A nanobody against bovine mitochondrial thioredoxin

The starting design is a nanobody that lays its CDR3 loop across surface loops of bovine mitochondrial thioredoxin, with CDR2 and part of the framework alongside. All structures and binding effects here are computed, not measured. Numbering runs sequentially along each chain, not by an antibody scheme.

Target: TFNIQDGPDFQDRVVNSETPVVVDFHAQWCGPCKILGPRLEKVVAKQHGKVVMAKVDIDDHTDLALEYEVSAVPTVLAMKNGDVVDKFVGIKDEDQLEAFLKKLIG

Starting nanobody: QLQLVESGGGLVQAGGSMRLSCAASGFISSEGAGWHRQAPGKQRELVAKIVGEKTSYDDSVKGRFTISRDNTKNTVYLQMNSLKVEDTAVYYCAAFLDYPEYYAFYWGQGTQVTVSS

Predicted complex (target, then binder):
């Protein structure tokens, strides 16, 4: 799990990633984000490196939020080969997160 | 039915000052409100935000702009001093509404600020 630092960082570590990436758009003031984030990290860790998790603070990276049409937090995008292939908004339980990742990993 | 209405924009000479107001028709989340701007041909960018009593600013406006909030009037302000031609843009107020599992962003319609040389 890593925090996106800037646009080039996002390009390199998410868009150009050879591994599928789940992107967690969040904000420090967002209570639901504090619930989802650790839960998603736990489920991602179970995938043994088949997926990586990137975190984007929308207050630091408004341009990315606008580019990817994120209008709520938390929002999680599933990205593969630089393309968004799935997304969800809000809190999910572990079973829902596992199903989400399974679609991404295959 | 939350509505955000910006006011206070207009024409001002470089070096001048202007205060923008953003009135909400209902309670806005104390967790976050802010001002964004979109200059001609550019993407919308965050200018200032206020979360509780904490403020933060884009580097291009630090020391010149001040965001504040009056919770008794459900109003967020942007005091803009030492205005430059580069500050010319449509300024949008943004706020968050709380839902059980997420926070949604809401935008005002925008107010034009034009800084002339």
């Amino acid at each position: 799990t890593f925090n996106i630092q800037d646009g080039p960082d996002f390009q390199d570590r998410v868009v150009n990633s050879e591994t599928p990436v789940v992107v967690d758009f969040h904000a420090q003031w967002c209570g639901p984000c504090k619930i989802l984030g650790p839960r998603l990290e736990k489920v991602v860790a179970k995938q043994h490196g088949k997926v990586v998790m990137a975190k984007v603070d929308i207050d630091d990276h408004t341009d990315l939020a606008l580019e990817y049409e994120v209008s709520a937090v938390p929002t999680v995008l599933a990205m593969k080969n630089g393309d968004v292939v799935d997304k969800f908004v809000g809190i999910k339980d572990e079973d829902q997160l596992e199903a989400f990742l399974k679609k991404l990993i295959g | 039915q939350l509505q955000l209405v910006e006011s206070g924009g207009g024409l001002v000479q470089a070096g001048g000052s202007m205060r923008l107001s953003c009135a909400a028709s209902g309670f806005i989340s104390s967790e976050g409100a802010g001002w964004h701007r979109q200059a001609p041909g550019k993407q919308r960018e965050l200018v200032a935000k206020i979360v509780g009593e904490k403020t933060s600013y884009d580097d291009s406006v630090k020391g010149r702009f001040t965001i504040s909030r009056d919770n008794t009037k459900n109003t967020v302000y942007l005091q803009m001093n030492s205005l430059k031609v580069e500050d010319t843009a449509v300024y949008y107020c943004a706020a968050f509404l709380d839902y059980p599992e997420y926070y949604a962003f809401y935008w005002g319609q925008g107010t034009q600020v034009t800084v002339s040389s």

In CDR3, Glu101, Tyr103 and Phe105 form backbone-to-backbone hydrogen bonds with target Ile91, Val73 and Ser71, respectively. Binder Val51 and Phe96 lean on target Trp29, binder Lys49 pairs with target Asp59, and the framework meets target Thr62 and Leu66. Every mutation is made in the parent, the best nanobody so far, and judged against it.

The first mutant combines p.Glu101Val and p.Tyr102Leu, replacing a glutamate that rests on target Ile91 and a tyrosine that spans target Ala72 and Val89. Predicted binding is weaker. No reliable pose emerges, and the two effects cannot be separated.

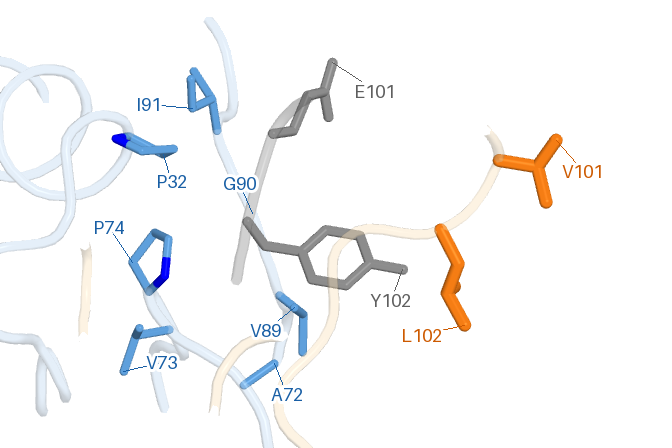
Mutations p.Glu101Val and p.Tyr102Leu are overlaid on the parent's pose, with old side chains gray, new ones orange, and target residues including Ala72, Val89 and Ile91 blue. Dashes in these pictures mark polar contacts in a single prediction; only those that persist from model to model count as bonds in the text.

On its own, p.Tyr102Ile replaces the ring lying against target Ala72 and Val89. Predicted binding is reduced, and the nanobody's placement becomes uncertain. Hydrophobic character alone seems insufficient here.

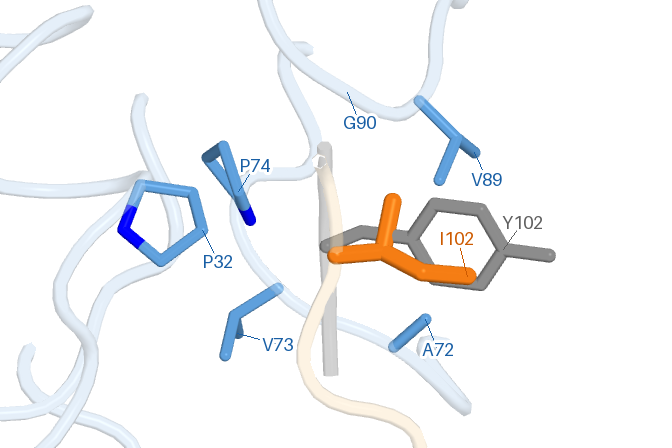
Mutation p.Tyr102Ile is shown near target Ala72 and Val89.

Next, p.Tyr103Phe alters the residue touching target Trp29 and Pro32, while p.Phe105Pro alters the one touching target Ile58, Val70, Ser71 and Ala72. The pair weakens predicted binding and gives no dependable pose. Proline lacks an amide hydrogen and could disturb backbone pairing with target Ser71, though the lost tyrosine hydroxyl may also matter.

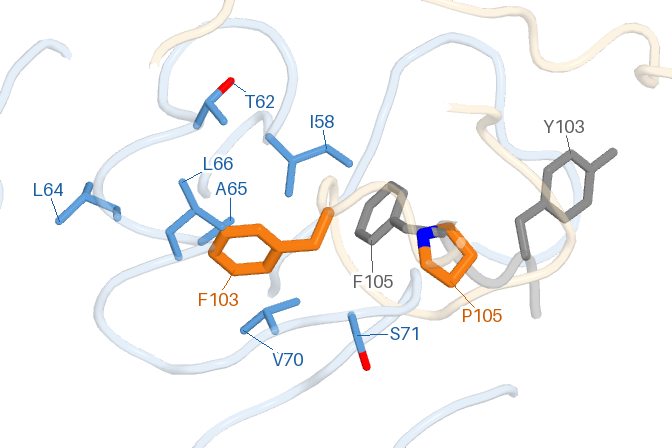
Mutations p.Tyr103Phe and p.Phe105Pro are overlaid on the parent's pose, with target Ile58, Val70 and Ser71.

With p.Tyr103Asp, a short acid replaces the ring against target Trp29 and Pro32. Predicted binding is weaker, with no clear docking position. A charge probably suits this nonpolar patch poorly.

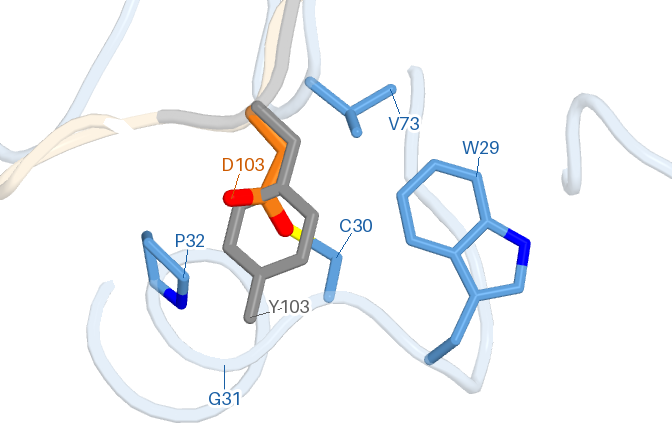
Mutation p.Tyr103Asp appears beside target Trp29 and Pro32.

Another mutant joins p.Glu101Lys, beside target Ile91, to p.Phe105Val, beside target Ile58 and Ala72. Predicted binding is reduced. Without a trustworthy pose, the charge reversal, the smaller side chain or both could be responsible.

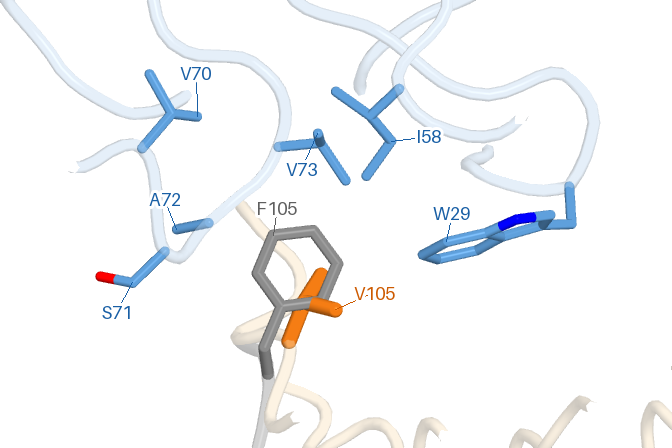
Mutation p.Phe105Val is drawn with target Ile58, Ser71 and Ala72.

The pair p.Glu101Asp and p.Tyr102Met changes the residues touching target Ile91, Ala72 and Val89. Predicted binding is about unchanged, so the parent stays. Asp101 keeps the backbone bond and packing with target Ile91, while Met102 holds target Val89 but loses Ala72. Long, flexible methionine may partly stand in for the ring.

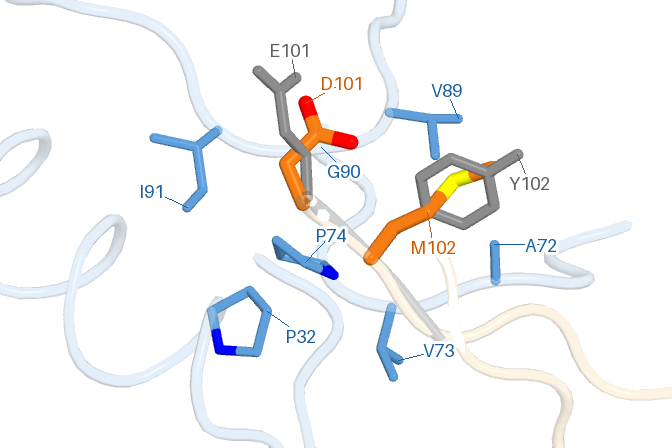
Mutations p.Glu101Asp and p.Tyr102Met appear with target Ala72, Val89 and Ile91.

Mutation p.Tyr102Glu puts a carboxylate where tyrosine meets target Ala72 and Val89. The result is weaker predicted binding and an uncertain pose, plausibly because those nonpolar side chains offer a charge no partner.

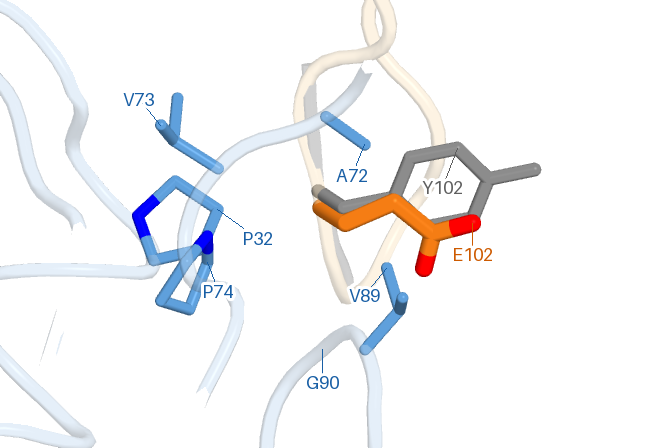
Target Ala72 and Val89 are drawn around p.Tyr102Glu.

In p.Phe105Glu, the same acid replaces the ring contacting target Ile58, Val70, Ser71 and Ala72. Predicted binding is reduced, and no convincing complex forms. Stripping water from a charge in this largely hydrophobic site is probably costly.

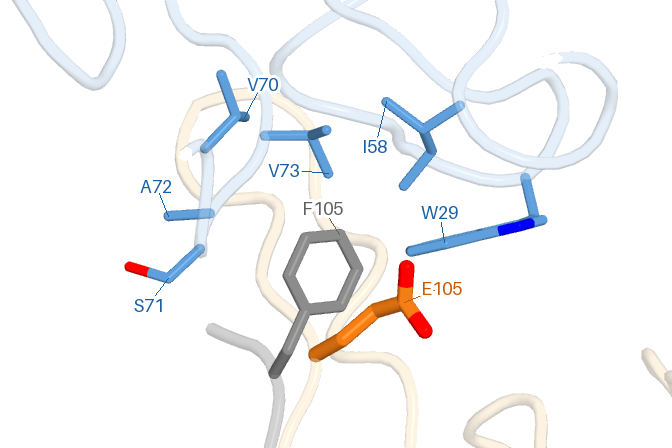
Mutation p.Phe105Glu is overlaid on the parent's pose near target Ile58 and Val70.

Together, p.Tyr102Val and p.Tyr103Ile replace the rings on target Ala72 and Val89 and on target Trp29 and Pro32. Predicted binding is weaker, and the pose is unresolved. Branched side chains may cover these surfaces poorly, but neither mutation is isolated.

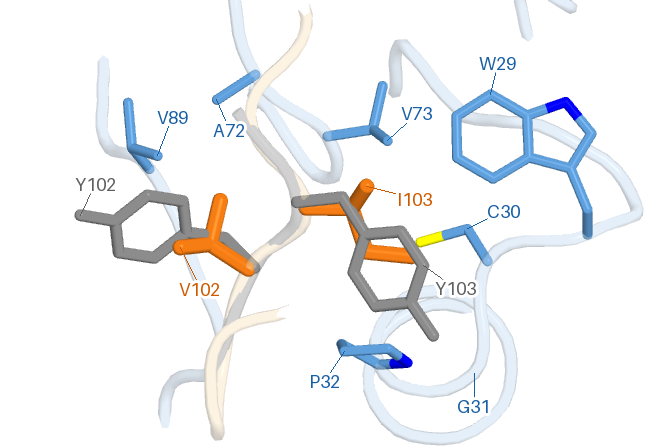
Mutations p.Tyr102Val and p.Tyr103Ile appear with target Trp29, Pro32, Ala72 and Val89.

Mutation p.Glu101Tyr brings a ring to the position bonded to target Ile91. Predicted binding is reduced. There is no reliable pose to explain why, though the rigid ring may be hard to accommodate.

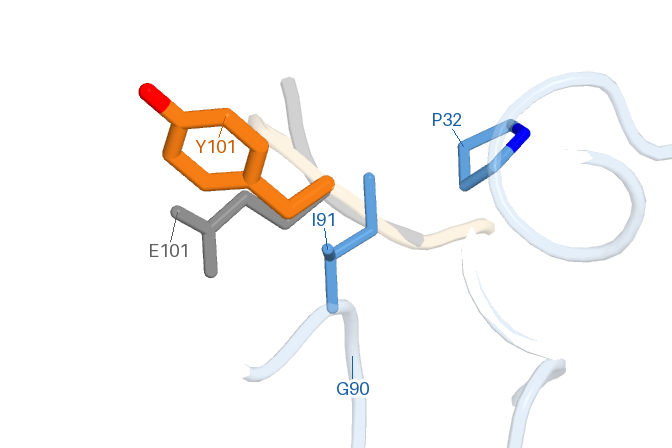
Mutation p.Glu101Tyr is shown near target Pro32 and Ile91.

With p.Phe105Ile, a branched aliphatic side chain replaces the ring on target Ile58, Val70, Ser71 and Ala72. Predicted binding is much stronger, and this mutant becomes the parent. Ile105 keeps the backbone bond to target Ser71 and contacts Ser71 and Ala72, while binder Phe96 now reaches target Ile58. The smaller residue touches less itself but may let its neighbours settle closer.

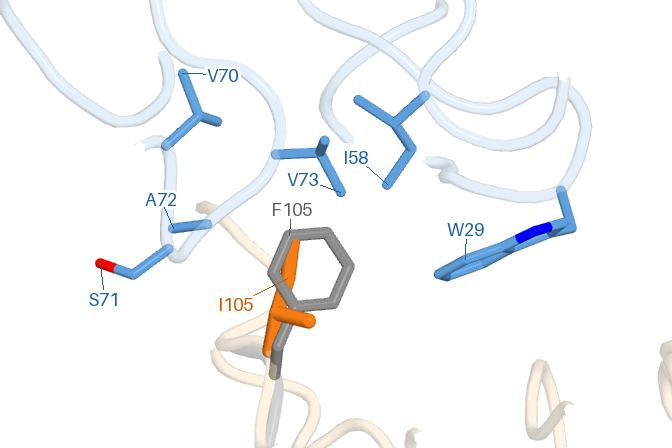
Mutation p.Phe105Ile is drawn with target Ile58, Ser71 and Ala72.

On this parent, p.Tyr102Leu replaces the tyrosine bridging target Ala72 and Val89. Predicted binding is greatly reduced. Leu102 touches target Val89 and Gly90 but not Ala72, and binder Phe96 loses target Ile58. Methionine also lacks the Ala72 contact, so the likelier cause is leucine's branched shape shifting the loop.

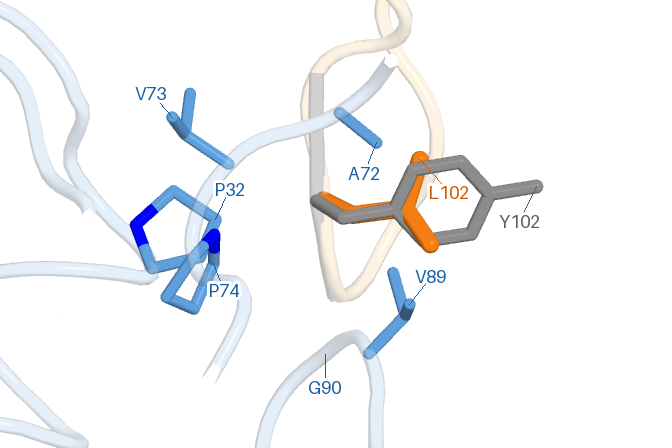
Mutation p.Tyr102Leu appears with target Ala72, Val89 and Gly90.

The next mutant pairs p.Lys54Glu, at a CDR2 position without a lasting target contact, with p.Phe96Val, whose ring touches target Trp29 and Ile58. Predicted binding is improved, and both are carried forward. Glu54 still has no steady partner, Val96 keeps target Trp29, and binder Ile105 gains target Val73. Less bulk may seat CDR3 better, although the charge change could contribute.

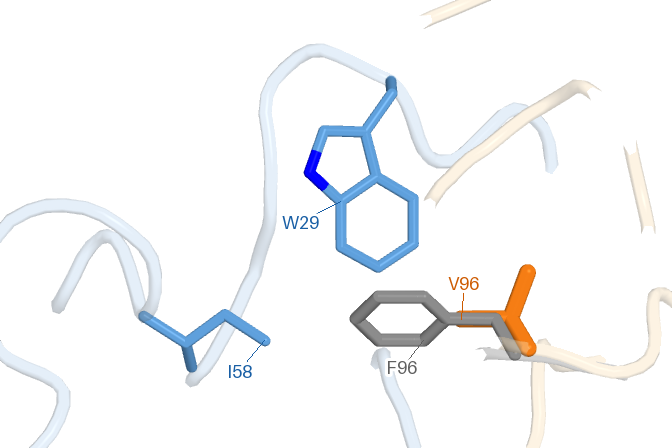
Mutation p.Phe96Val is shown beside target Trp29 and Ile58.

Mutation p.Tyr99Asn changes a CDR3 residue that only grazes target Pro32. Predicted binding is much weaker. Asn99 grazes it too, so direct contact does not explain the drop. Binder Tyr102 loses target Ala72, however, suggesting that Tyr99 supports the loop's shape.

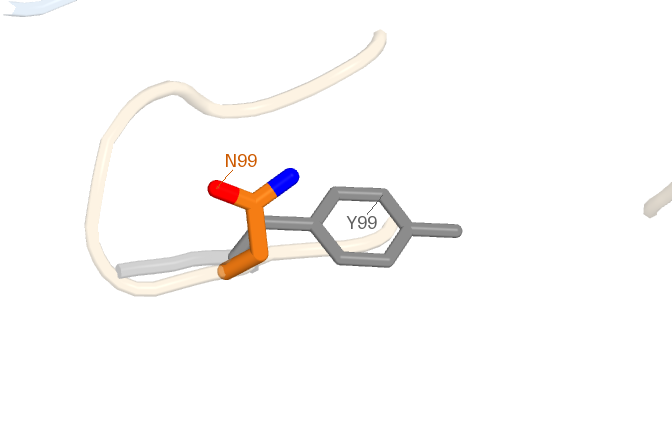
Mutation p.Tyr99Asn is shown with no target residue near enough to draw.

Alone, p.Glu101Asp shortens the acid whose backbone bonds to target Ile91. Predicted binding is essentially unchanged, and the parent is kept. Asp101 retains that bond and rests against Ile91, consistent with a contact made mainly by the backbone.

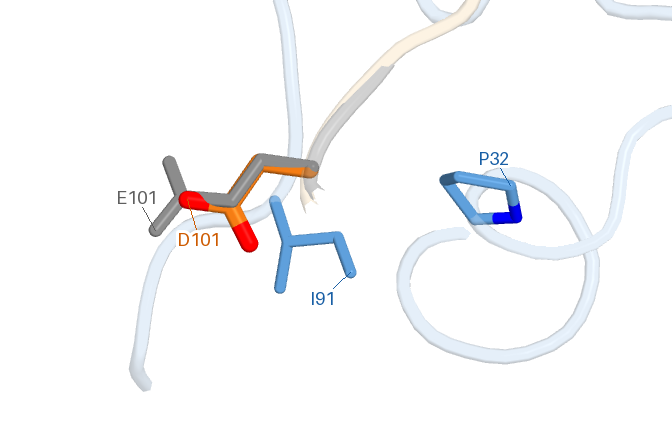
Mutation p.Glu101Asp appears near target Pro32 and Ile91.

Now p.Glu101Asp, at target Ile91, accompanies p.Ile105Trp, which enlarges the residue on target Ser71, Ala72 and Val73. Predicted binding is sharply reduced. Trp105 adds target Ile58 and Val70, but Asp101 loses its backbone bond and binder Val51 leaves target Trp29. Since the aspartate alone is neutral, tryptophan is the likely cause, perhaps wedging the interface apart.

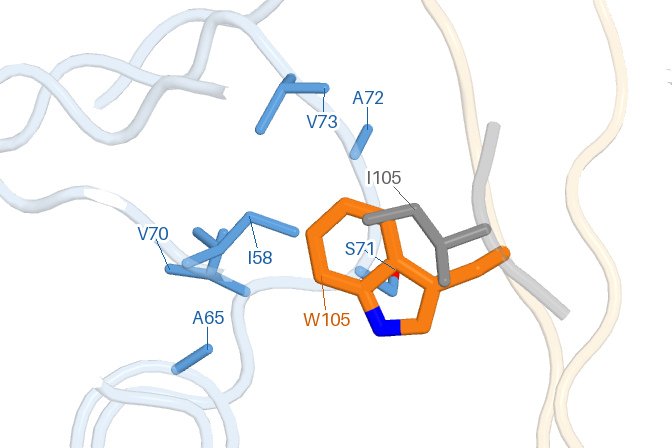
Mutation p.Ile105Trp is drawn with target Ile58, Val70, Ser71 and Val73.

In CDR1, p.Gly32Phe adds a ring where glycine just brushes target Trp29. Predicted binding is stronger, making this mutant the parent. Binder Phe32 now lies against the tryptophan, probably burying nonpolar surface that glycine cannot cover.

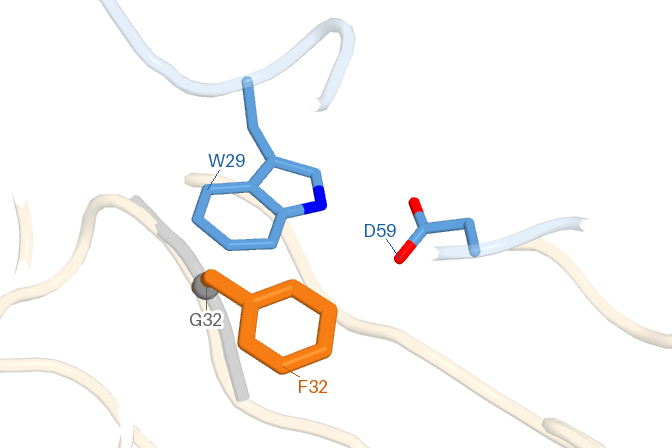
Mutation p.Gly32Phe is shown with target Trp29 and Asp59.

Mutation p.Glu101Leu removes the charge from the residue that bonds to and rests on target Ile91. Predicted binding stays about level, and glutamate is retained. Leu101 makes both contacts, so the charge appears dispensable.

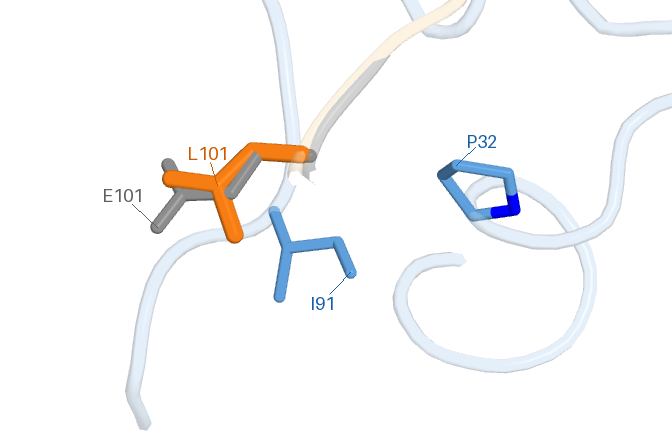
Target Pro32 and Ile91 are drawn beside p.Glu101Leu.

In CDR2, p.Lys49Asn replaces the lysine that forms a salt bridge with target Asp59. Predicted binding is weaker. Asn49 scarcely reaches the aspartate, and the lost charge pair is the probable reason.

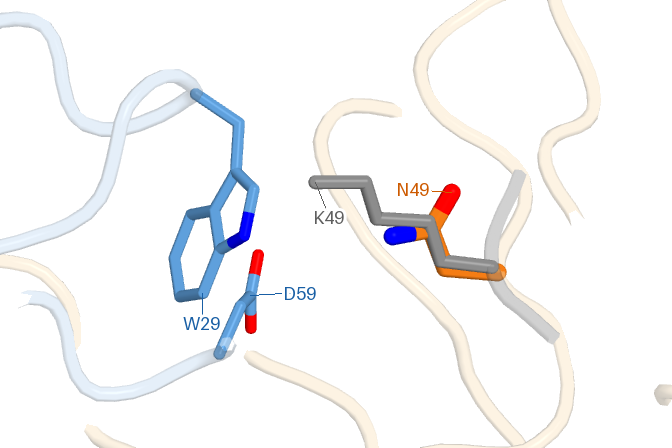
Mutation p.Lys49Asn appears with target Trp29 and Asp59.

The best design carries p.Gly32Phe, p.Lys54Glu, p.Phe96Val and p.Phe105Ile. Its predicted binding is much stronger than the starting design's, and its interface is modelled with confidence.

Final nanobody: QLQLVESGGGLVQAGGSMRLSCAASGFISSEFAGWHRQAPGKQRELVAKIVGEETSYDDSVKGRFTISRDNTKNTVYLQMNSLKVEDTAVYYCAAVLDYPEYYAIYWGQGTQVTVSS

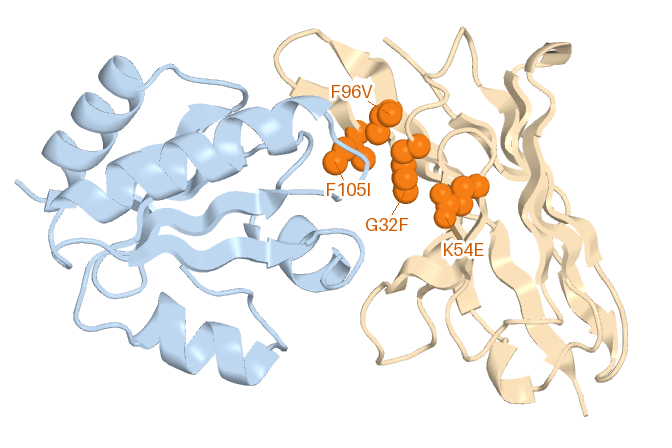
The final complex shows the target in pale blue and the nanobody in pale orange, with side chains that differ from the start as orange spheres.

Against this target, the predictions favor a CDR3 whose backbone at positions 101, 103 and 105 pairs with target Ile91, Val73 and Ser71. Binder position 105 does best with isoleucine, ahead of large rings or an acid. Tyrosine is favored at 99, 102 and 103, with methionine a possible substitute at 102. Position 101 accepts glutamate, aspartate or leucine, but tyrosine is disfavored there.

The predictions also favor nonpolar cover for target Trp29, supplied by binder Phe32, Val51, Val96 and Tyr103, and a lysine at 49 facing target Asp59. They argue against acids at binder positions 102, 103 and 105, branched aliphatic residues at 102, and bulk that gains local contacts at the expense of the wider interface.